The target is a DUF5069 domain-containing protein from Verrucomicrobiota, or possibly one domain of it.

Target sequence: MSFPIRSPRDTVGGIMVFGRILDKIRLNASEGLPPGYHLGIIAGKRTFDDRVCTLLGVTFEALSARVLDGGTDEELLEWCFQNGRKPDPEHIELFNGFMMKRGWRDVATSGLIQQRAEAGLGHREDLVTFFDLMDTEEGRAA

Starting nanobody, numbered sequentially along the chain: QVQLVESGGGLVQPGRSLRLSCAASGYPVSWLVNAWYRQAPGKQRELVASIEPSGDTYYADSVKGRFTISRDNGKNTVYLQMNSLKPEDTAVYYCNVKRKEYWGQGTQVTVSS

This is the structural model for those sequences.
């Protein structure tokens, strides 16, 4: 009964969101994504999937194809390092910090507030980042 | 494919009750926030109630204490129990999952003497 995609806060090799992308790719190939969920690139938007792929120097298409050949999360991250780049620890820290705070006092705040309201959670003013919203609407937040 | 089908609307007198049902297919109702909205003629669609995967619920002030949202995971159905109905509850009621992408066709509720 639990939601089939992990929290964006969960890490693989210290990198947030990556494991979530792997879950989405795998799920899309088997049962399909939950309502309203998307993979990869959306025209005109810097999706979280796009930002992870930019960090790792791979295209979403290449990552998706590689994931479908199998392997562990750690093997897939290592593949990204070999076929793109391995970010240094400071770059990972900056990336994680940016991602976990996205929507709080930044240019995406109005979009967060709109999406929160459209999710039926407009009253939940404690949800101040997209990570907060995702964890709550997916049943992980207490 | 995701489908949401509302039922249970009708014409009732003030003070009576109705139970709306939203039969969902294509996803388990326990995975995501499910909500009931309503739209009266000439007004914007408004949130009435929502239920989170955790089971936590929310109600608009205008319906609090009178309406109860619930779900039955075995039947993959979300309910809105509407008690002590008032003429101002007259609207088309819609169920919704995941923002504005997935809506049912709506069910009319009319409360008049």
């Amino acid at each position: 009964m639990s939601f089939p995609i992990r929290s964006p806060r969960d890490t693989v090799g210290g990198i947030m969101v990556f494991g979530r992308i792997l879950d989405k790719i795998r799920l899309n190939a088997s049962e399909g994504l939950p309502p309203g969920y998307h993979l990869g690139i959306i025209a005109g938007k810097r999706t979280f999937d796009d930002r992870v792929c930019t960090l790792l120097g791979v295209t979403f298409e290449a990552l998706s194809a590689r994931v479908l050949d199998g392997g562990t999360d750690e093997e897939l991250l290592e593949w990204c390092f070999q076929n793109g780049r391995k970010p240094d620890p400071e770059h990972i820290e900056l990336f994680n910090g940016f991602m976990m705070k996205r929507g709080w006092r930044d240019v995406a705040t109005s979009g967060l507030i709109q999406q929160r309201a459209e999710a039926g959670l407009g009253h939940r003013e404690d949800l101040v980042t997209f990570f907060d919203l995702m964890d709550t609407e997916e049943g992980r937040a207490a | 494919q995701v489908q949401l089908v509302e039922s249970g609307g009708g014409l009732v007198q003030p003070g009576r009750s109705l139970r709306l049902s939203c039969a969902a297919s294509g996803y388990p109702v326990s995975w995501l926030v499910n909500a009931w909205y309503r739209q009266a003629p000439g007004k914007q669609r408004e949130l009435v109630a929502s239920i989170e995967p955790s089971g936590d619920t929310y109600y608009a002030d205008s319906v609090k204490g009178r309406f109860t949202i619930s779900r039955d995971n075995g039947k993959n159905t979300v309910y809105l129990q509407m008690n002590s109905l008032k003429p101002e509850d007259t609207a088309v009621y819609y169920c919704n999952v995941k923002r504005k992408e997935y809506w049912g066709q709506g069910t009319q509720v009319t409360v008049s003497s």

Every structure and binding effect described here is a computational prediction, not a measurement.

The first mutant changes arginine 99 to alanine and lysine 100 to arginine in the nanobody's CDR3. Arg99 hydrogen-bonds to the target's Gln115, lies against Glu118 and forms a salt bridge with Glu137, while Lys100 pairs with Glu118. Predicted binding is reduced, and the starting design remains the baseline. Arg100 keeps its salt bridge, but Ala99 reaches only Glu118, through packing and a backbone hydrogen bond. The likelier cause is the loss of a long, positive side chain that links two target helices.

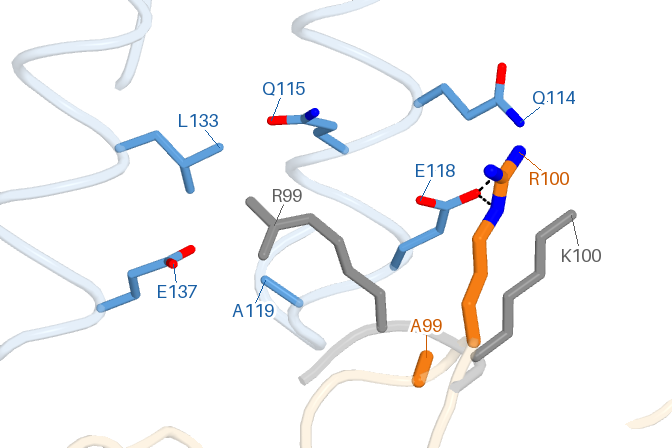
Arginine 99 to alanine and lysine 100 to arginine near the target's Gln115, Glu118 and Glu137, with old side chains gray, new ones orange and target residues blue. The close-ups each come from a single predicted structure, whose polar contacts are dashed; some don't hold up in repeat predictions, and the text doesn't count them.

In CDR2, tyrosine 58 to histidine replaces a ring that rests on the target's His123. The mutation is predicted to be harmless but brings no gain, so it is not kept. His58 meets the same partner, suggesting that a smaller flat ring serves equally well.

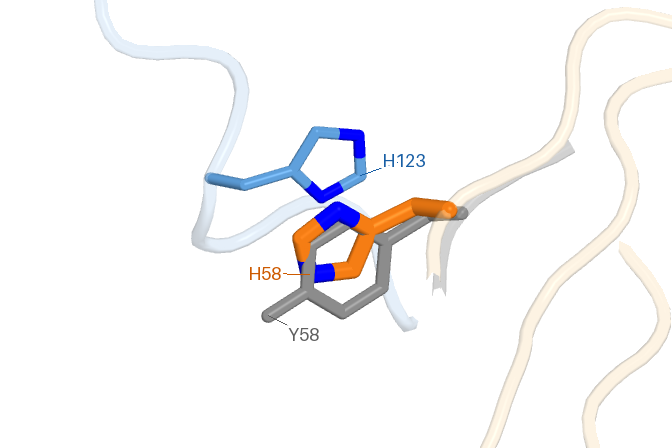
Tyrosine 58 to histidine beside the target's His123.

The next mutant combines leucine 32 to glycine in CDR1 with proline 53 to arginine in CDR2. Leu32 sits among the target's Phe3, Pro35 and Tyr37, and Pro53 lies along Glu137, Glu138 and Gly139. It ranks worse than the baseline. Gly32 only grazes Glu137, while Arg53 hydrogen-bonds to the backbone of the target's Met1 and touches Ser2 and Gly139. A hydrogen bond at the chain's end probably cannot repay the lost packing, and both mutations may loosen their loops.

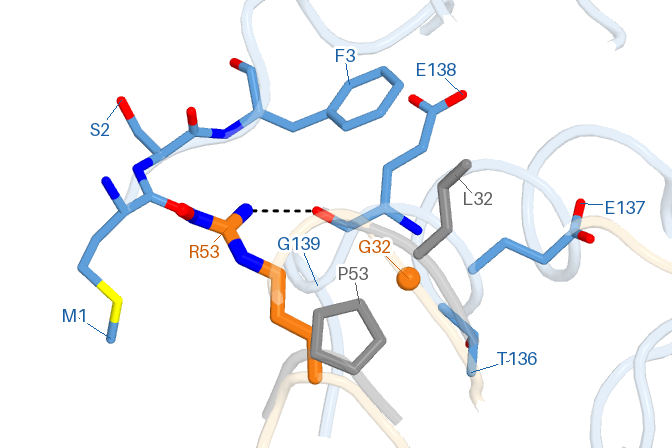
Leucine 32 to glycine and proline 53 to arginine, with the target's Met1 to Phe3 and Thr136 to Gly139.

Leucine 32 to valine, paired with tyrosine 58 to lysine, alters the contact with the target's Phe3, Pro35 and Tyr37 along with the one at His123. This mutant ranks far worse, and no reliable bound arrangement emerges. Valine has a shorter reach and lysine lacks a ring, but without dependable contacts the cause stays open.

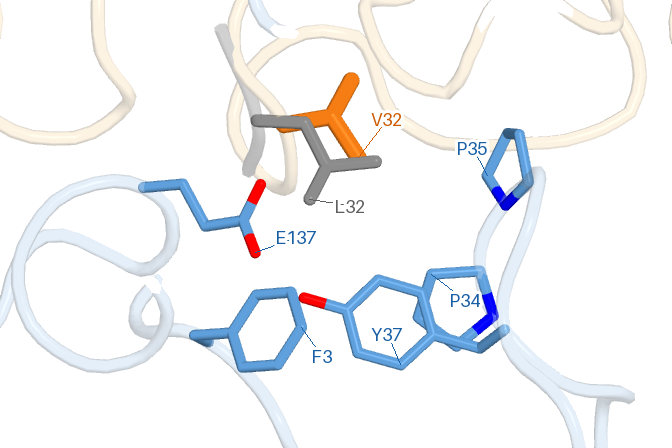
Leucine 32 to valine, with the target's Phe3, Pro35 and Tyr37.

Tyrosine 27 to arginine in CDR1 and tyrosine 102 to methionine in CDR3 replace two rings that both lean on the target's Pro35. Together they are predicted to be harmful. Met102 still touches the proline, whereas Arg27 finds no lasting partner. Aromatic faces pack well against proline rings, and a flexible, charged side chain is probably a poor substitute.

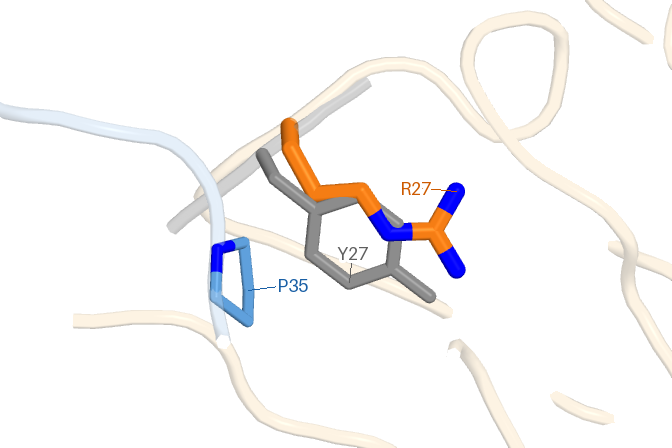
Tyrosine 27 to arginine beside the target's Pro35.

Another mutant carries tryptophan 31 to leucine in CDR1 and lysine 100 to glycine. Trp31 covers the target's Phe3, Pro4 and Pro34, and Lys100 has its salt bridge to Glu118. Predicted binding is essentially unchanged, and the baseline stands. Leu31 shifts to the target's first three residues, and Gly100 scarcely meets Glu118. The nanobody's Tyr27 picks up Pro34, while Leu32 lets go of Phe3 and Tyr37. This hydrophobic patch seems able to repack, and the salt bridge at position 100 appears dispensable.

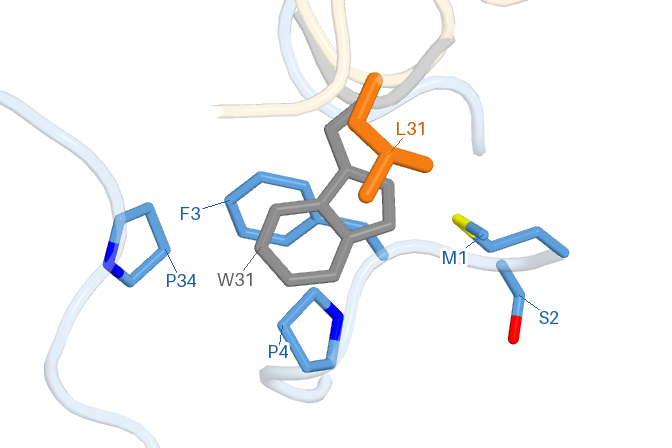
Tryptophan 31 to leucine, with the target's Met1 to Pro4 and Pro34.

Leucine 32 to phenylalanine is tested with serine 50 to methionine in CDR2. Leu32 contacts the target's Phe3, Pro35 and Tyr37, while Ser50 sits against Gly120 and hydrogen-bonds to its backbone. Predicted binding is greatly reduced, with no trustworthy model of the complex. Methionine lacks serine's hydroxyl and may crowd the target's backbone, although this pair alone cannot show which mutation is responsible.

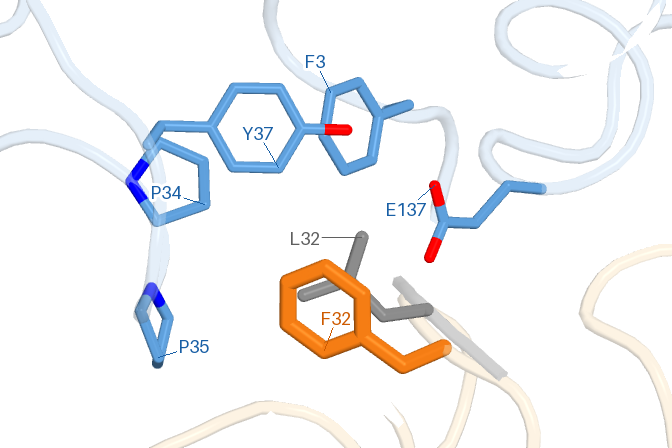
Leucine 32 to phenylalanine, with the target's Phe3, Pro35 and Tyr37.

Serine 50 to tryptophan and tyrosine 102 to glutamine change the residues facing the target's Gly120 and Pro35, respectively. The combination is predicted to be very harmful, and the nanobody cannot be placed with confidence. Glycine lets a partner come right up to the main chain, so there may be no room for tryptophan where serine fits. Losing the ring at position 102 could also contribute.

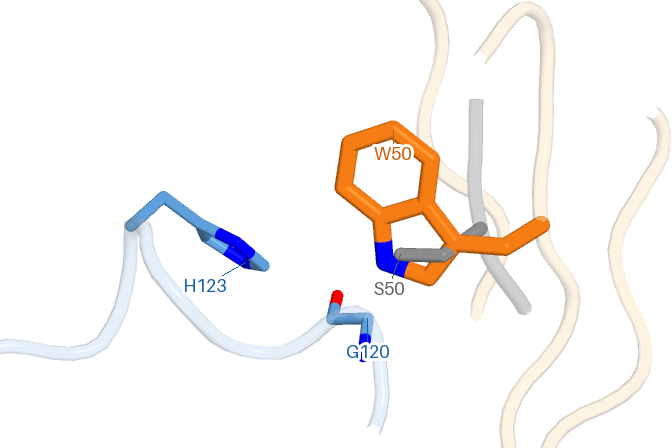
Serine 50 to tryptophan near the target's Gly120 and His123.

Tyrosine 27 to leucine comes with proline 53 to asparagine. The tyrosine touches the target's Pro35, and the proline meets Glu137 through Gly139. The mutant ranks much worse and has no dependable docking position. Removing an aromatic contact in one loop and a rigid residue in another may weaken two parts of the interface at once.

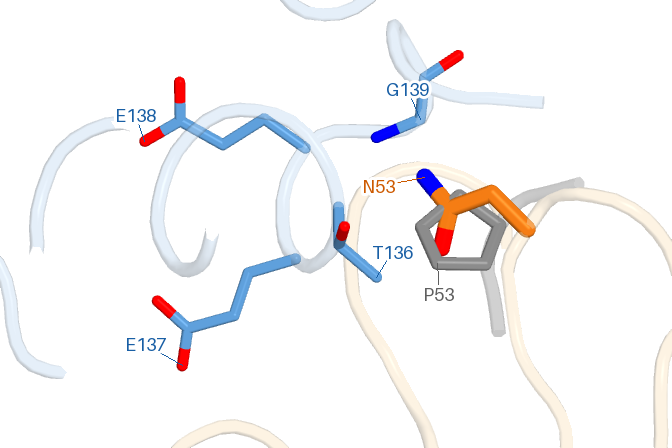
Proline 53 to asparagine, with the target's Thr136 to Gly139.

The following mutant joins tyrosine 27 to isoleucine with serine 54 to leucine in CDR2. Tyr27 lies on the target's Pro35, and Ser54 has no consistent contact. Predicted binding is improved, and both mutations enter the baseline. Ile27 stays on Pro35, while Leu54 reaches Gly139 and Ala141 in the target's C-terminal tail. This added nonpolar contact is the plausible source of the gain, though the two changes are not separated here.

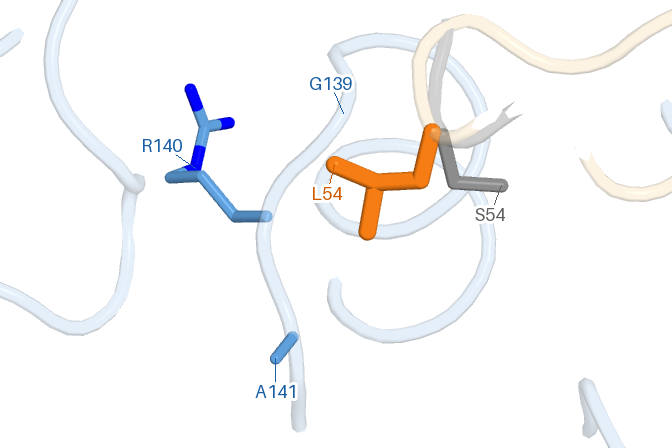
Serine 54 to leucine, with the target's Gly139, Arg140 and Ala141.

On this baseline, serine 30 to aspartate and tryptophan 31 to threonine alter neighbors in CDR1. Ser30 just brushes the target's Met1, and Trp31 spans Phe3, Pro4 and Pro34. The result ranks far worse, with no credible bound structure. Since leucine was tolerated at position 31, tryptophan itself seems unnecessary. A small polar residue beside a new negative charge may simply be too poor a match for this hydrophobic surface.

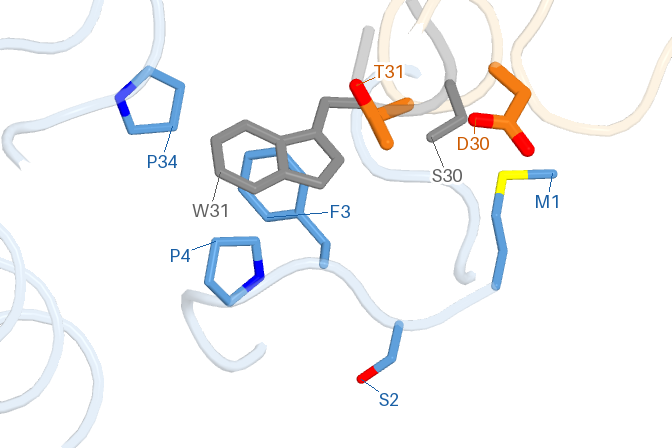
Serine 30 to aspartate and tryptophan 31 to threonine, with the target's Met1 to Pro4 and Pro34.

Serine 50 to tyrosine is combined with arginine 99 to leucine. In the current baseline, Ser50 hydrogen-bonds to the backbone of the target's Gly120, and Arg99 packs against Glu118. Predicted binding is sharply reduced, and the complex is again too uncertain to interpret. Every larger residue tried at position 50 has accompanied such a collapse, which points to crowding, although each had a partner mutation. Here the partner also removes a positive charge from an acidic neighborhood.

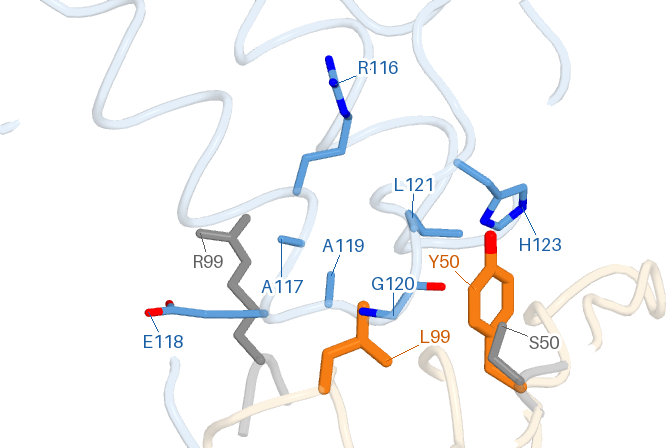
Serine 50 to tyrosine and arginine 99 to leucine, with the mutant laid onto the baseline's pose beside the target's Arg116 to Leu121 and His123.

Isoleucine 27 to tyrosine, made alone, returns the original residue to the contact with the target's Pro35. It is predicted to be helpful and becomes the baseline. Tyr27 packs on the same proline, probably more effectively with its flat face, and the nanobody's Ser50 regains its packing against Gly120. The design now differs from the start only by Leu54, so that mutation earns the credit for the earlier gain, which apparently came despite the isoleucine.

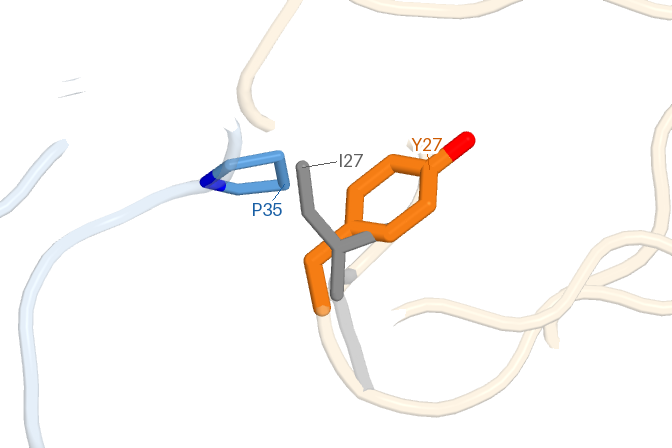
Isoleucine 27 to tyrosine beside the target's Pro35.

Tyrosine 27 to arginine is next paired with tyrosine 58 to tryptophan, changing the rings on the target's Pro35 and His123. The mutant ranks worse. Trp58 keeps His123, but Arg27 once more has no stable contact. The nanobody's Leu32 and Lys98 also lose Pro35, and Lys100 stops packing against Glu118. Tyr27 may help seat its neighbors around the proline, though an effect of Trp58 cannot be excluded.

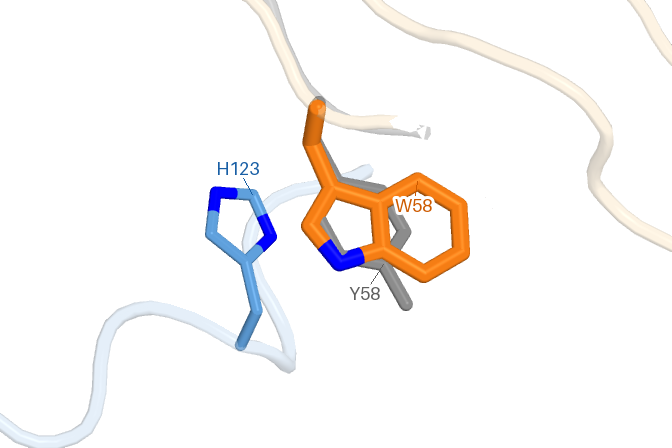
Tyrosine 58 to tryptophan beside the target's His123.

Leucine 32 to phenylalanine now accompanies lysine 98 to arginine in CDR3. Leu32 touches the target's Phe3, Pro35 and Tyr37, while Lys98 runs along Pro35, Gly36 and Tyr37 and forms a salt bridge with Glu137. The mutant ranks better, and both mutations are carried forward. Phe32 gives up Phe3 but packs on Pro35 and Tyr37. Arg98 leaves Pro35, keeps its other partners and adds a hydrogen bond to the backbone of Gly36. An aromatic ring suits proline and tyrosine, and arginine's broad tip can serve a carboxylate and a carbonyl together, so either mutation could explain the gain. That Phe32 is accommodated here also casts more suspicion on Met50 in their earlier pairing.

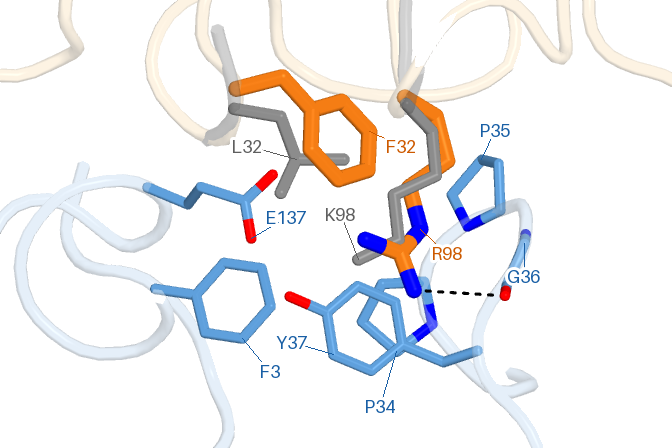
Leucine 32 to phenylalanine and lysine 98 to arginine, with the target's Phe3, Pro34 to Tyr37 and Glu137.

Tyrosine 27 to leucine, this time alone, replaces the ring on the target's Pro35. It is predicted to be harmful and is not kept. Leu27 hardly reaches the proline, and the nanobody's Val2 loses it too, while Ser50 and Pro53 lose packing on Gly120 and Glu137. New contacts from the nanobody's Trp31, Arg98 and Glu101 to the target's Met1, Pro35 and Gly36, respectively, do not compensate. As with isoleucine, hydrophobicity alone seems unable to replace the ring.

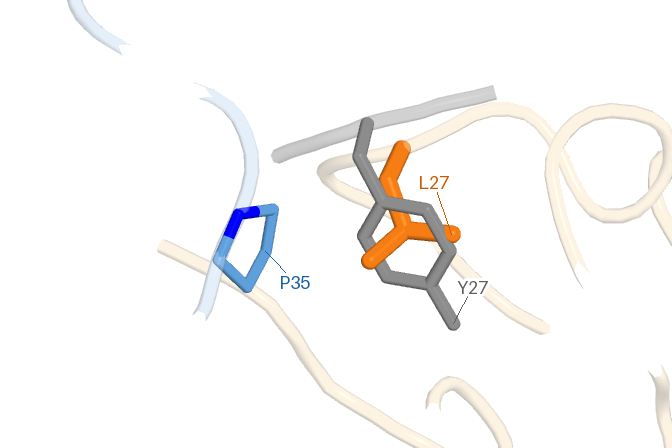
Tyrosine 27 to leucine beside the target's Pro35.

The best design carries leucine 32 to phenylalanine, serine 54 to leucine and lysine 98 to arginine. It ranks far better than the start, and its interface is predicted with confidence.

Final sequence: QVQLVESGGGLVQPGRSLRLSCAASGYPVSWFVNAWYRQAPGKQRELVASIEPLGDTYYADSVKGRFTISRDNGKNTVYLQMNSLKPEDTAVYYCNVRRKEYWGQGTQVTVSS

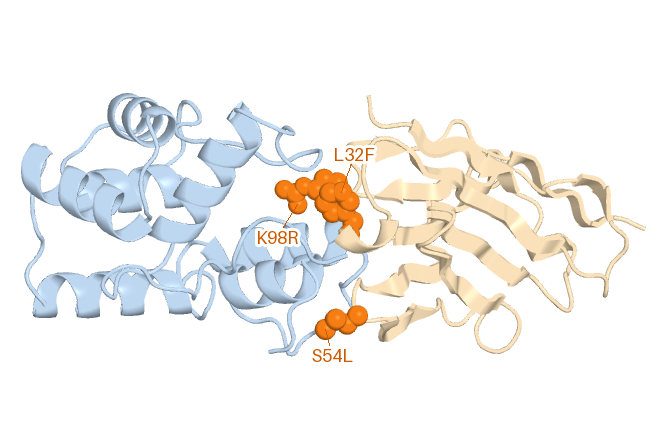
The whole final complex, with the target pale blue, the nanobody pale orange and the side chains that differ from the start as orange spheres.

The predictions favor a binder that surrounds the target's Pro35 loop with aromatic rings: Tyr27, which has the clearest support, along with Phe32 and Tyr102. A sizeable hydrophobic residue at position 31 covers the area around the target's Phe3. Arginines at 98 and 99 suit the acidic Glu137 and also hydrogen-bond to the target's Gly36 and Gln115, respectively. In CDR2, the favored residues are a small serine at 50 against the target's Gly120 backbone, proline at 53 beside Glu137 to Gly139, and leucine at 54 on Gly139 and Ala141. Position 58 accepts tyrosine or histidine against the target's His123, and position 100 appears forgiving.

The predictions argue against aliphatic or charged replacements at binder position 27. On the weaker evidence of paired mutations, they also disfavor bulk at 50, smaller residues at 32, polar or acidic changes at 30 and 31, and giving up Pro53 or the positive charge at 99.